Researcher: The binder, an antibody Fv, covers a patch of helices and an adjoining loop on a site-specific integrase from Eubacteriales.

Target: MQLLNEYIEYIKSIRKLTENTVSSYFIDIKKYLTYIENKSINLFESTENDIISYIIELEKNNVSTATISRSISSIKSFYEYLFLNRYIESNISKNIKKPKIEKKRNRYFKFKRNRGFTRFS

Starting design: VH: EVQLVQSGAEVKKPGESLKISCKGSGYAFTDYVIGWVRQMPGKGLEWMGDINPKRLKIYYSEKFKVQVTISADKSISTAYLQWSSLKASDTAMYYCARIKNDESDDMDYWGQGTLVTVSS VL: DIVMTQTPLSLSVTPGQPASISCRSSQSLLSSEGNSRLHWYLQKPGQSPQLLIYEASNRFEGVPDRFSGSGSGTDFTLKISRVEAEDVGVYYCMQTVQIPFTFGQGTKVEIK

In silico complex, binder last:
């Protein structure tokens, strides 16, 4: 929970994401962290397969494709933060693909925020 | 105004210990990672490892993890690179660099280097 | 480990002429945000390395606009539109998509 709050402050203050995006990411990541905690998975030792298993769980519970796509985006962003802050050695989520039917295209469609010039401070 | 100032050149014998320093100024020291880069005489650059001074998280290149110890003292804005027993093969230039770890992990500011010479 | 391969390893350039340095990686350098984690450094004779280009194409502050970077994924290029005497040194690419961070072998640029 403390780590999630650090990440939320990072995307709010450094990345300057909108309040709606910040709120959505908080909800998505909190659900994911609850899932891996219930599986007794150490976040810093988690693997790509742990994330895939969570996505499969969402599919089994009939979560919409749009919500699954957003959850993947937020999880990828969270693991990038973990890598940037030296909690993990690489972003284990970088190759995870979104569902084939989605309103937003892959990250090529996503507009880059400025030059990525925001520094974590 | 951002500066990384390293300790001076060292001439040592095999088996001796050594601790070199890198003092950051002109910025909030704990907001950036400090990395160490080795350059052997006439050779290219090698990332040795880095430290996040806020969290004291340290990552080493596998090649260096049993060779050196990386540390920091945030109260004096200083990072350290340390050997318990030097070898002649440790003769090299050692740079510290500030790593922009909030986005890209580029090394934006570098220290002037510390030349370490280990000879009998 | 991600292997970074630079070509050429040495380049002799007439002043005022363009220069081009290639860097190839053994794995994709794209982050999950779509940015290339590839950076270019210049080490002038007797000096520390200095950042030129970060994230493949962004010039660091104070870097002249004759320097430009391009590429994505695994293939990257640094270009100098008109080489000047002060551009002499060794150029390195570096990846930061995963630990350990790795450099290319370096490209020595000289004036002929």
């Amino acid at each position: 929970m403390q780590l999630l709050n650090e990440y939320i402050e990072y995307i709010k203050s450094i990345r300057k994401l909108t309040e709606n995006t910040v709120s959505s990411y908080f909800i998505d990541i909190k659900k994911y962290l609850t899932y891996i905690e219930n599986k007794s998975i150490n976040l810093f030792e988690s693997t790509e397969n742990d994330i895939i298993s969570y996505i499969i769980e969402l599919e089994k519970n009939n979560v919409s494709t749009a919500t699954i796509s957003r959850s993947i985006s937020s999880i990828k962003s969270f693991y990038e933060y973990l890598f940037l802050n030296r909690y993990i050695e690489s972003n284990i989520s970088k190759n995870i693909k979104k569902p084939k039917i989605e309103k937003k295209r892959n990250r090529y469609f996503k507009f880059k925020r400025n030059r990525g010039f925001t520094r974590f401070s | 105004e951002v500066q990384l100032v390293q300790s001076g050149a060292e001439v040592k014998k095999p088996g001796e210990s050594l601790k070199i320093s890198c003092k950051g100024s002109g910025y909030a020291f704990t907001d950036y990672v400090i990395g160490w880069v080795r350059q052997m005489p006439g050779k290219g650059l090698e990332w040795m490892g880095d430290i996040n001074p806020k969290r004291l998280k340290i990552y080493y290149s596998e090649k260096f993890k049993v060779q050196v110890t990386i540390s920091a003292d945030k109260s004096i804005s200083t990072a350290y690179l340390q050997w318990s027993s030097l070898k002649a093969s440790d003769t090299a230039m050692y740079y510290c660099a500030r790593i922009k770890n909030d986005e890209s992990d580029d090394m934006d500011y570098w220290g002037q280097g510390t030349l370490v010479t280990v000879s009998s | 480990d991600i292997v970074m391969t630079q070509t050429p390893l040495s380049l002799s350039v007439t002043p005022g002429q363009p220069a081009s340095i290639s860097c190839r990686s053994s794995q994709s350098l794209l982050s999950s945000e779509g940015n290339s984690r590839l950076h270019w450094y210049l080490q002038k004779p007797g000096q520390s390395p200095q950042l030129l280009i970060y994230e493949a194409s962004n010039r660091f502050e104070g870097v002249p606009d004759r320097f430009s970077g391009s590429g994505s994924g695994t293939d990257f290029t640094l270009k100098i539109s008109r080489v000047e005497a002060e551009d002499v040194g060794v150029y390195y690419c570096m990846q930061t998509v995963q630990i350990p961070f790795t450099f290319g072998q370096g490209t020595k640029v000289e004036i002929k």

Modeller: All structures and binding effects here come from prediction, with no laboratory measurement behind them. Numbering is sequential along each chain.

Researcher: In the first round, is binding lost with aspartate in place of heavy Glu103?

Modeller: Yes, predicted binding declines. Glutamate rests against target Gly116, and the shorter aspartate may lack the reach, though the variant has no reliable pose. The starting design remains the baseline.

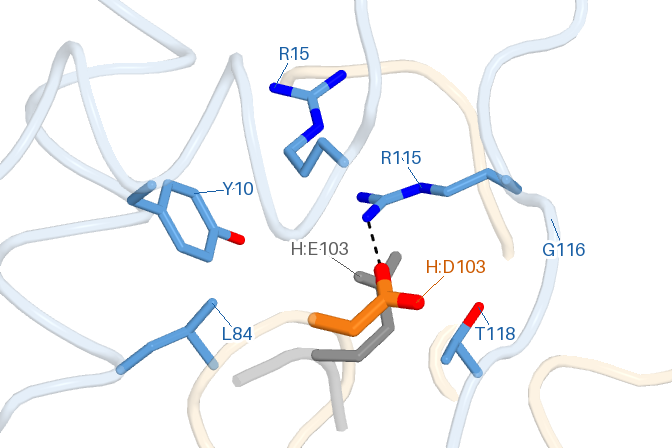
Aspartate (new, orange) in place of heavy Glu103 (old, gray), with target Arg15 and Gly116 (blue). Throughout, dashed lines are the polar contacts of just the one model drawn; the text goes by what most predictions agree on, which may be fewer bonds.

Researcher: What happens with threonine in place of heavy Arg55, tyrosine in place of light Arg37 and tryptophan in place of light Tyr54?

Modeller: Modelled binding decreases. Heavy Arg55 and light Arg37 form salt bridges with target Glu6 and Glu80 respectively, while light Tyr54 meets target Phe117. The variant's placement is uncertain, and no single substitution can be blamed.

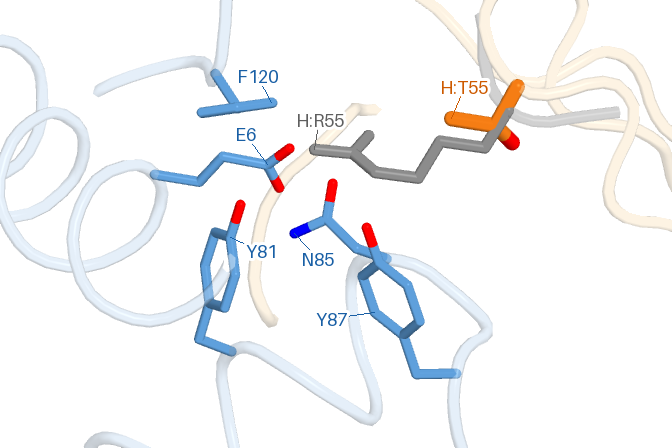
Threonine in place of heavy Arg55, overlaid on the earlier pose, with target Glu6 and Tyr87.

Researcher: Is serine in place of light Glu33 deleterious?

Modeller: No, it is predicted to be advantageous and becomes the baseline. Serine gives up a salt bridge to target Arg15, only grazing it and target Glu80. However, heavy Glu103 now pairs with that arginine, and heavy Tyr59 gains a hydrogen bond to target Ile88's backbone, which may outweigh the loss.

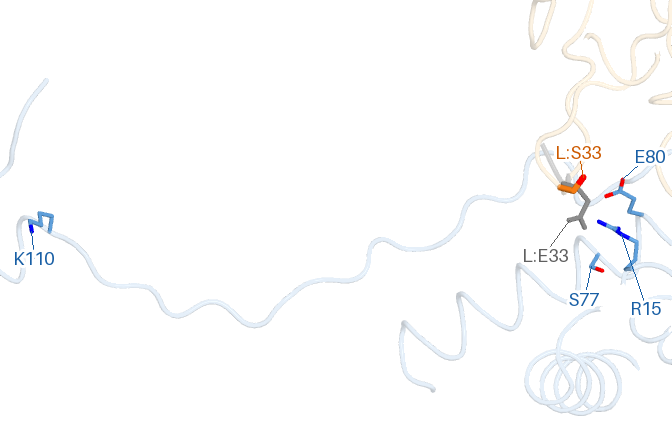
Serine in place of light Glu33, with target Arg15 and Glu80.

Researcher: With histidine in place of heavy Asn101, tyrosine in place of heavy Glu103 and glycine in place of light Phe101, how well does it bind?

Modeller: Far less well, the prediction suggests. In the baseline, the asparagine hydrogen-bonds to target Leu84's backbone, the glutamate pairs with target Arg15, and the phenylalanine lies against target Phe83 and Arg86. Disturbing them together leaves no dependable pose.

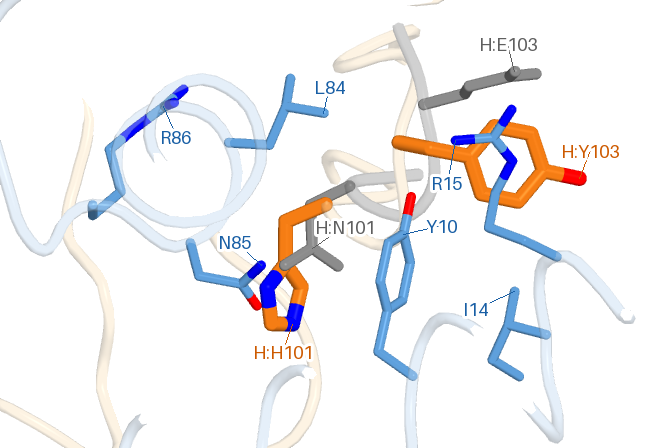
Tyrosine in place of heavy Glu103 and histidine in place of heavy Asn101, with target Arg15 and Leu84.

Researcher: Is binding lost with glutamate in place of heavy Asn52, leucine in place of light Arg37 and valine in place of light Phe101?

Modeller: Yes, predicted binding declines sharply. The asparagine only brushes target Asn85 and Arg86, but the other substitutions remove the bridge to target Glu80 and the ring against target Phe83. The new contacts are unresolved, and any of these changes could matter.

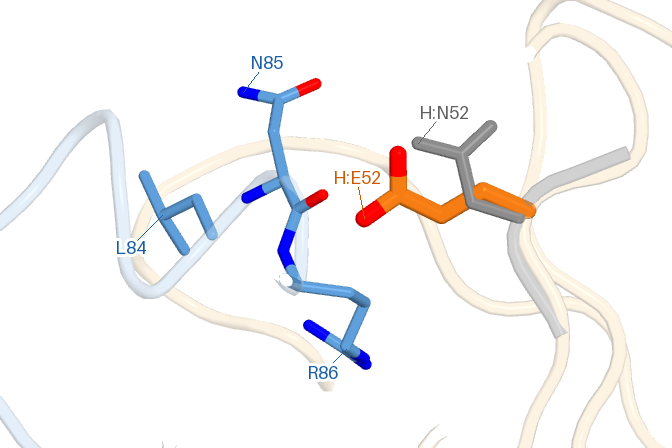
Glutamate in place of heavy Asn52, overlaid on the earlier pose, with target Asn85 and Arg86.

Researcher: What happens with threonine in place of heavy Ala28?

Modeller: Computed binding stays put. Neither residue keeps a steady contact with the target, and the baseline retains alanine.

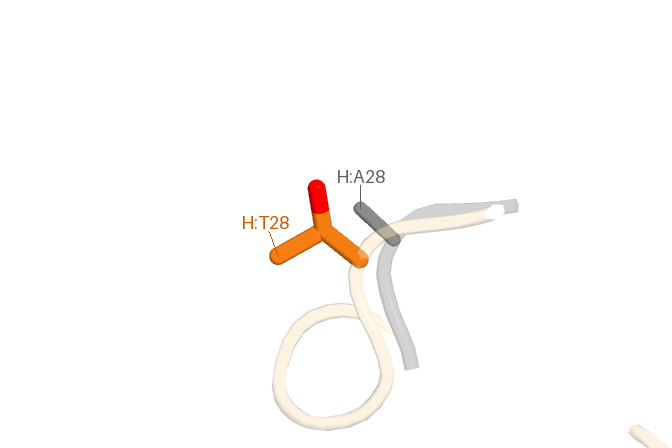
Threonine in place of heavy Ala28, with no target residue nearby.

Researcher: Is glycine in place of light Ser31 deleterious?

Modeller: Yes, it is predicted to be. Both residues merely graze target Glu80, so local contacts don't explain it. Elsewhere, heavy Asp50 stops packing against target Arg86, and heavy Tyr59 trades a hydrogen bond to target Tyr87's backbone for one to Glu89's.

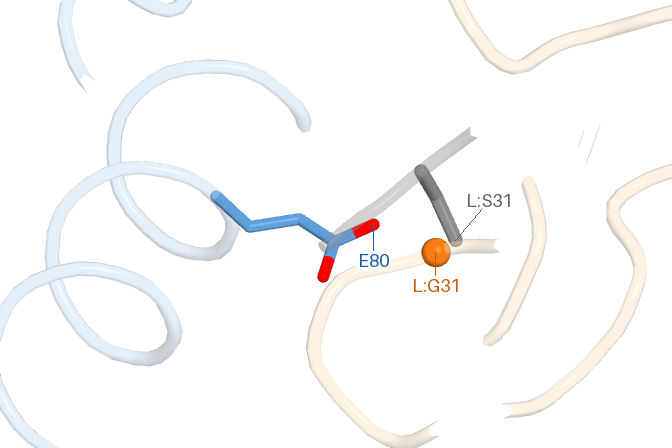
Glycine in place of light Ser31, with target Glu80.

Researcher: With asparagine in place of heavy Glu103, how well does it bind?

Modeller: Less well, by prediction. The bridge to target Arg15 gives way to a faint touch on target Leu84, suggesting the charge matters. The pose shifts, costing heavy Asp102 its backbone hydrogen bond to target Tyr10 and heavy Asp50 its packing against target Arg86.

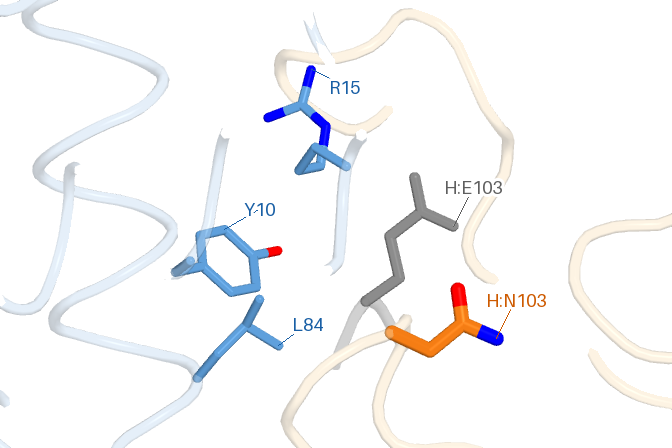
Asparagine in place of heavy Glu103, with target Tyr10, Arg15 and Leu84.

Researcher: Is binding lost with arginine in place of light Ser32?

Modeller: Yes, modelled binding falls steeply. Serine nestles against target Lys76 and hydrogen-bonds to target Glu80 through both backbone and side chain. Arginine yields no trustworthy pose, perhaps because it puts bulk and positive charge beside the lysine.

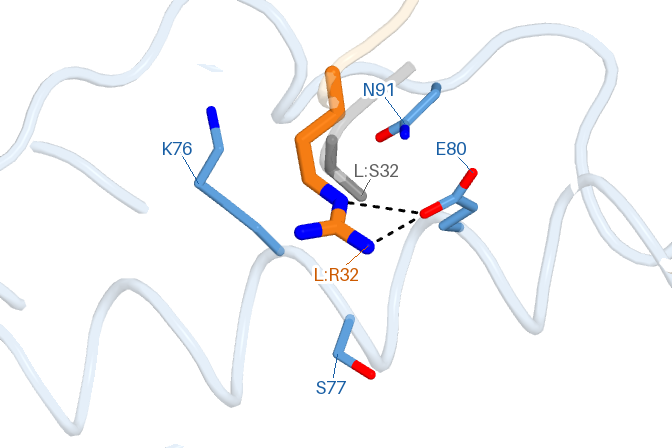
Arginine in place of light Ser32, with target Lys76 and Glu80.

Researcher: This round has glutamine in place of heavy Asp50, glutamate in place of heavy Tyr59 and aspartate in place of light Val97. What happens?

Modeller: Predicted binding decreases. Heavy Asp50 forms a salt bridge with target Arg86, heavy Tyr59 lies along target Arg86 through Glu89, and light Val97 skims target Phe83 and Lys94. The variant cannot be placed reliably, but a looser hold on that loop is plausible.

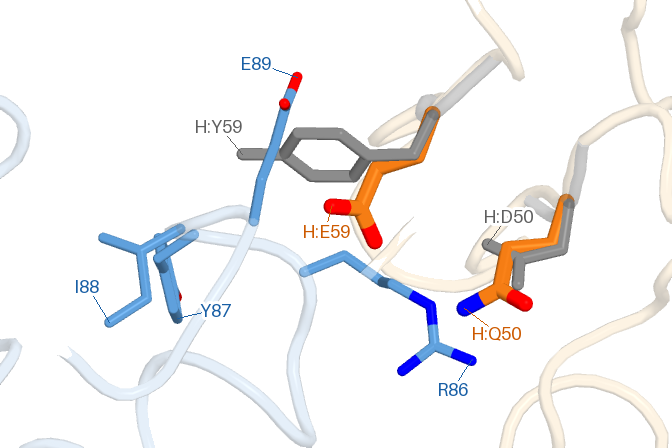
Glutamate in place of heavy Tyr59 and glutamine in place of heavy Asp50, overlaid on the earlier pose, with target Arg86 through Glu89.

Researcher: Is it deleterious to combine proline in place of heavy Asn52, arginine in place of light Ser31 and serine in place of light Phe101?

Modeller: Yes, severely so in the prediction, with no settled pose. The first two positions make only glancing contacts in the baseline. Every round replacing light Phe101 fares badly, hinting that its packing against target Phe83 matters, though none isolates it.

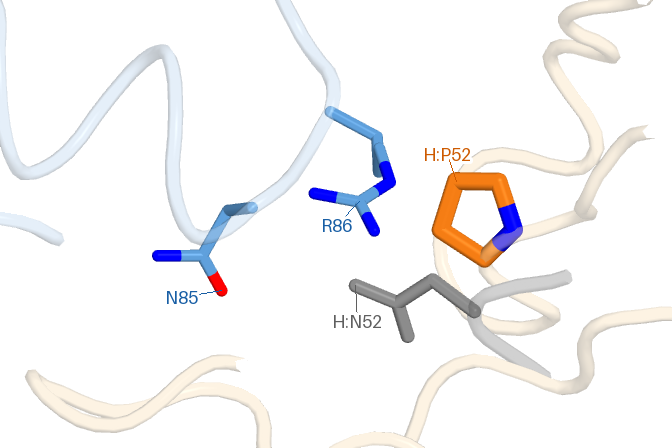
Proline in place of heavy Asn52, with target Asn85 and Arg86.

Researcher: With tyrosine in place of heavy Asp50, how well does it bind?

Modeller: It is expected to bind far less well. Tyrosine cannot supply the salt bridge to target Arg86 and may crowd it, though its actual contacts are uncertain.

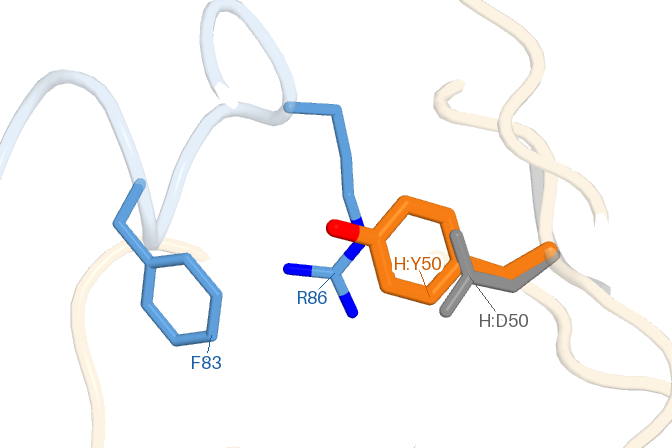
Tyrosine in place of heavy Asp50, overlaid on the earlier pose, with target Phe83 and Arg86.

Researcher: Is binding lost with asparagine in place of both heavy Asp31 and heavy Asp105, plus threonine in place of light Ile99?

Modeller: No, predicted binding improves, and all three join the baseline. Heavy Asn105 exchanges a salt bridge to target Arg86 for a hydrogen bond and rests against target Leu84. Light Thr99 sheds isoleucine's packing against target Phe83 and Glu89 but adds a hydrogen bond to the latter's backbone. Heavy position 31 has no steady contact either way. The credit cannot be divided.

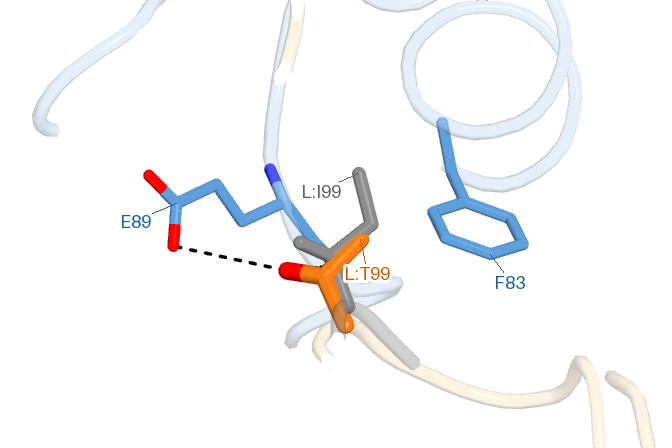
Threonine in place of light Ile99, with target Phe83 and Glu89.

Researcher: What happens with tryptophan in place of light Arg37?

Modeller: Predicted binding increases greatly, and the substitution is kept. The salt bridge to target Glu80 gives way to packing across target Glu80, Phe83 and Leu84, probably burying more nonpolar surface. Among other shifts, light Val97 settles against target Lys94, while heavy Asn101 loses its hydrogen bond to target Leu84. Tyrosine and leucine appear here only alongside other substitutions, so their own effects are unknown.

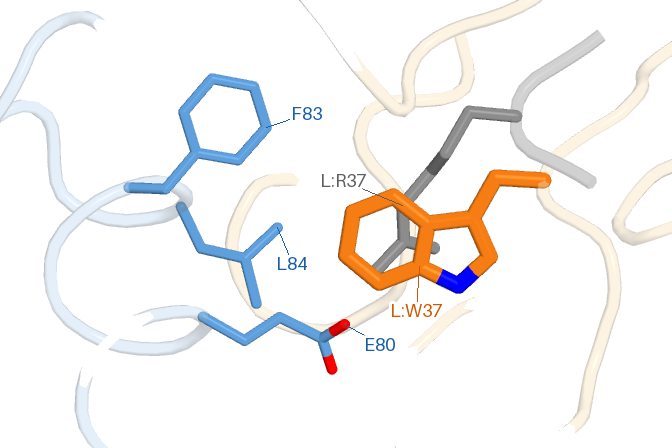
Tryptophan in place of light Arg37, with target Glu80, Phe83 and Leu84.

Researcher: Which design is best overall?

Modeller: The one carrying heavy Asn31 and Asn105 with light Ser33, Trp37 and Thr99. It is predicted to bind far better than the start, with a confidently modelled interface.

Final design: VH: EVQLVQSGAEVKKPGESLKISCKGSGYAFTNYVIGWVRQMPGKGLEWMGDINPKRLKIYYSEKFKVQVTISADKSISTAYLQWSSLKASDTAMYYCARIKNDESNDMDYWGQGTLVTVSS VL: DIVMTQTPLSLSVTPGQPASISCRSSQSLLSSSGNSWLHWYLQKPGQSPQLLIYEASNRFEGVPDRFSGSGSGTDFTLKISRVEAEDVGVYYCMQTVQTPFTFGQGTKVEIK

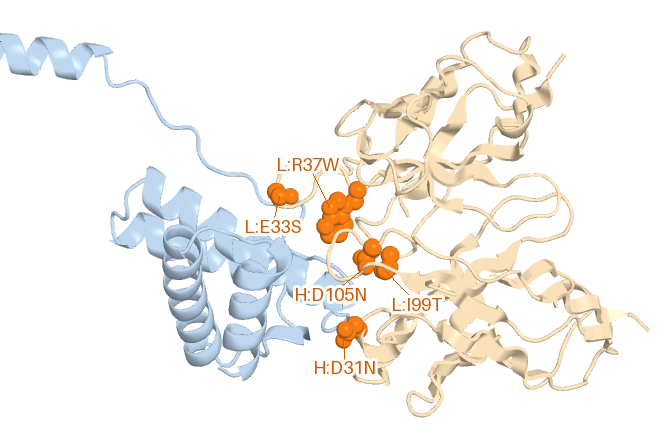
The final complex, with the target pale blue, the binder pale orange and substituted side chains as orange spheres.

Researcher: What does this target want from a binder?

Modeller: The predictions favor a polar grip on its loop: heavy Asp50's negative charge and heavy Asn105's amide at target Arg86, with heavy Asn52, Arg55 and Tyr59 and light Thr99 hydrogen-bonding to the nearby target backbone. On the helix, they favor aromatic light Trp37 and Phe101 around target Phe83, and small, polar light Ser32 at target Glu80. They disfavor bulky replacements for heavy Asp50 or light Ser32, glycine in place of light Ser31, shortening heavy Glu103, and combinations that remove the ring of light Phe101.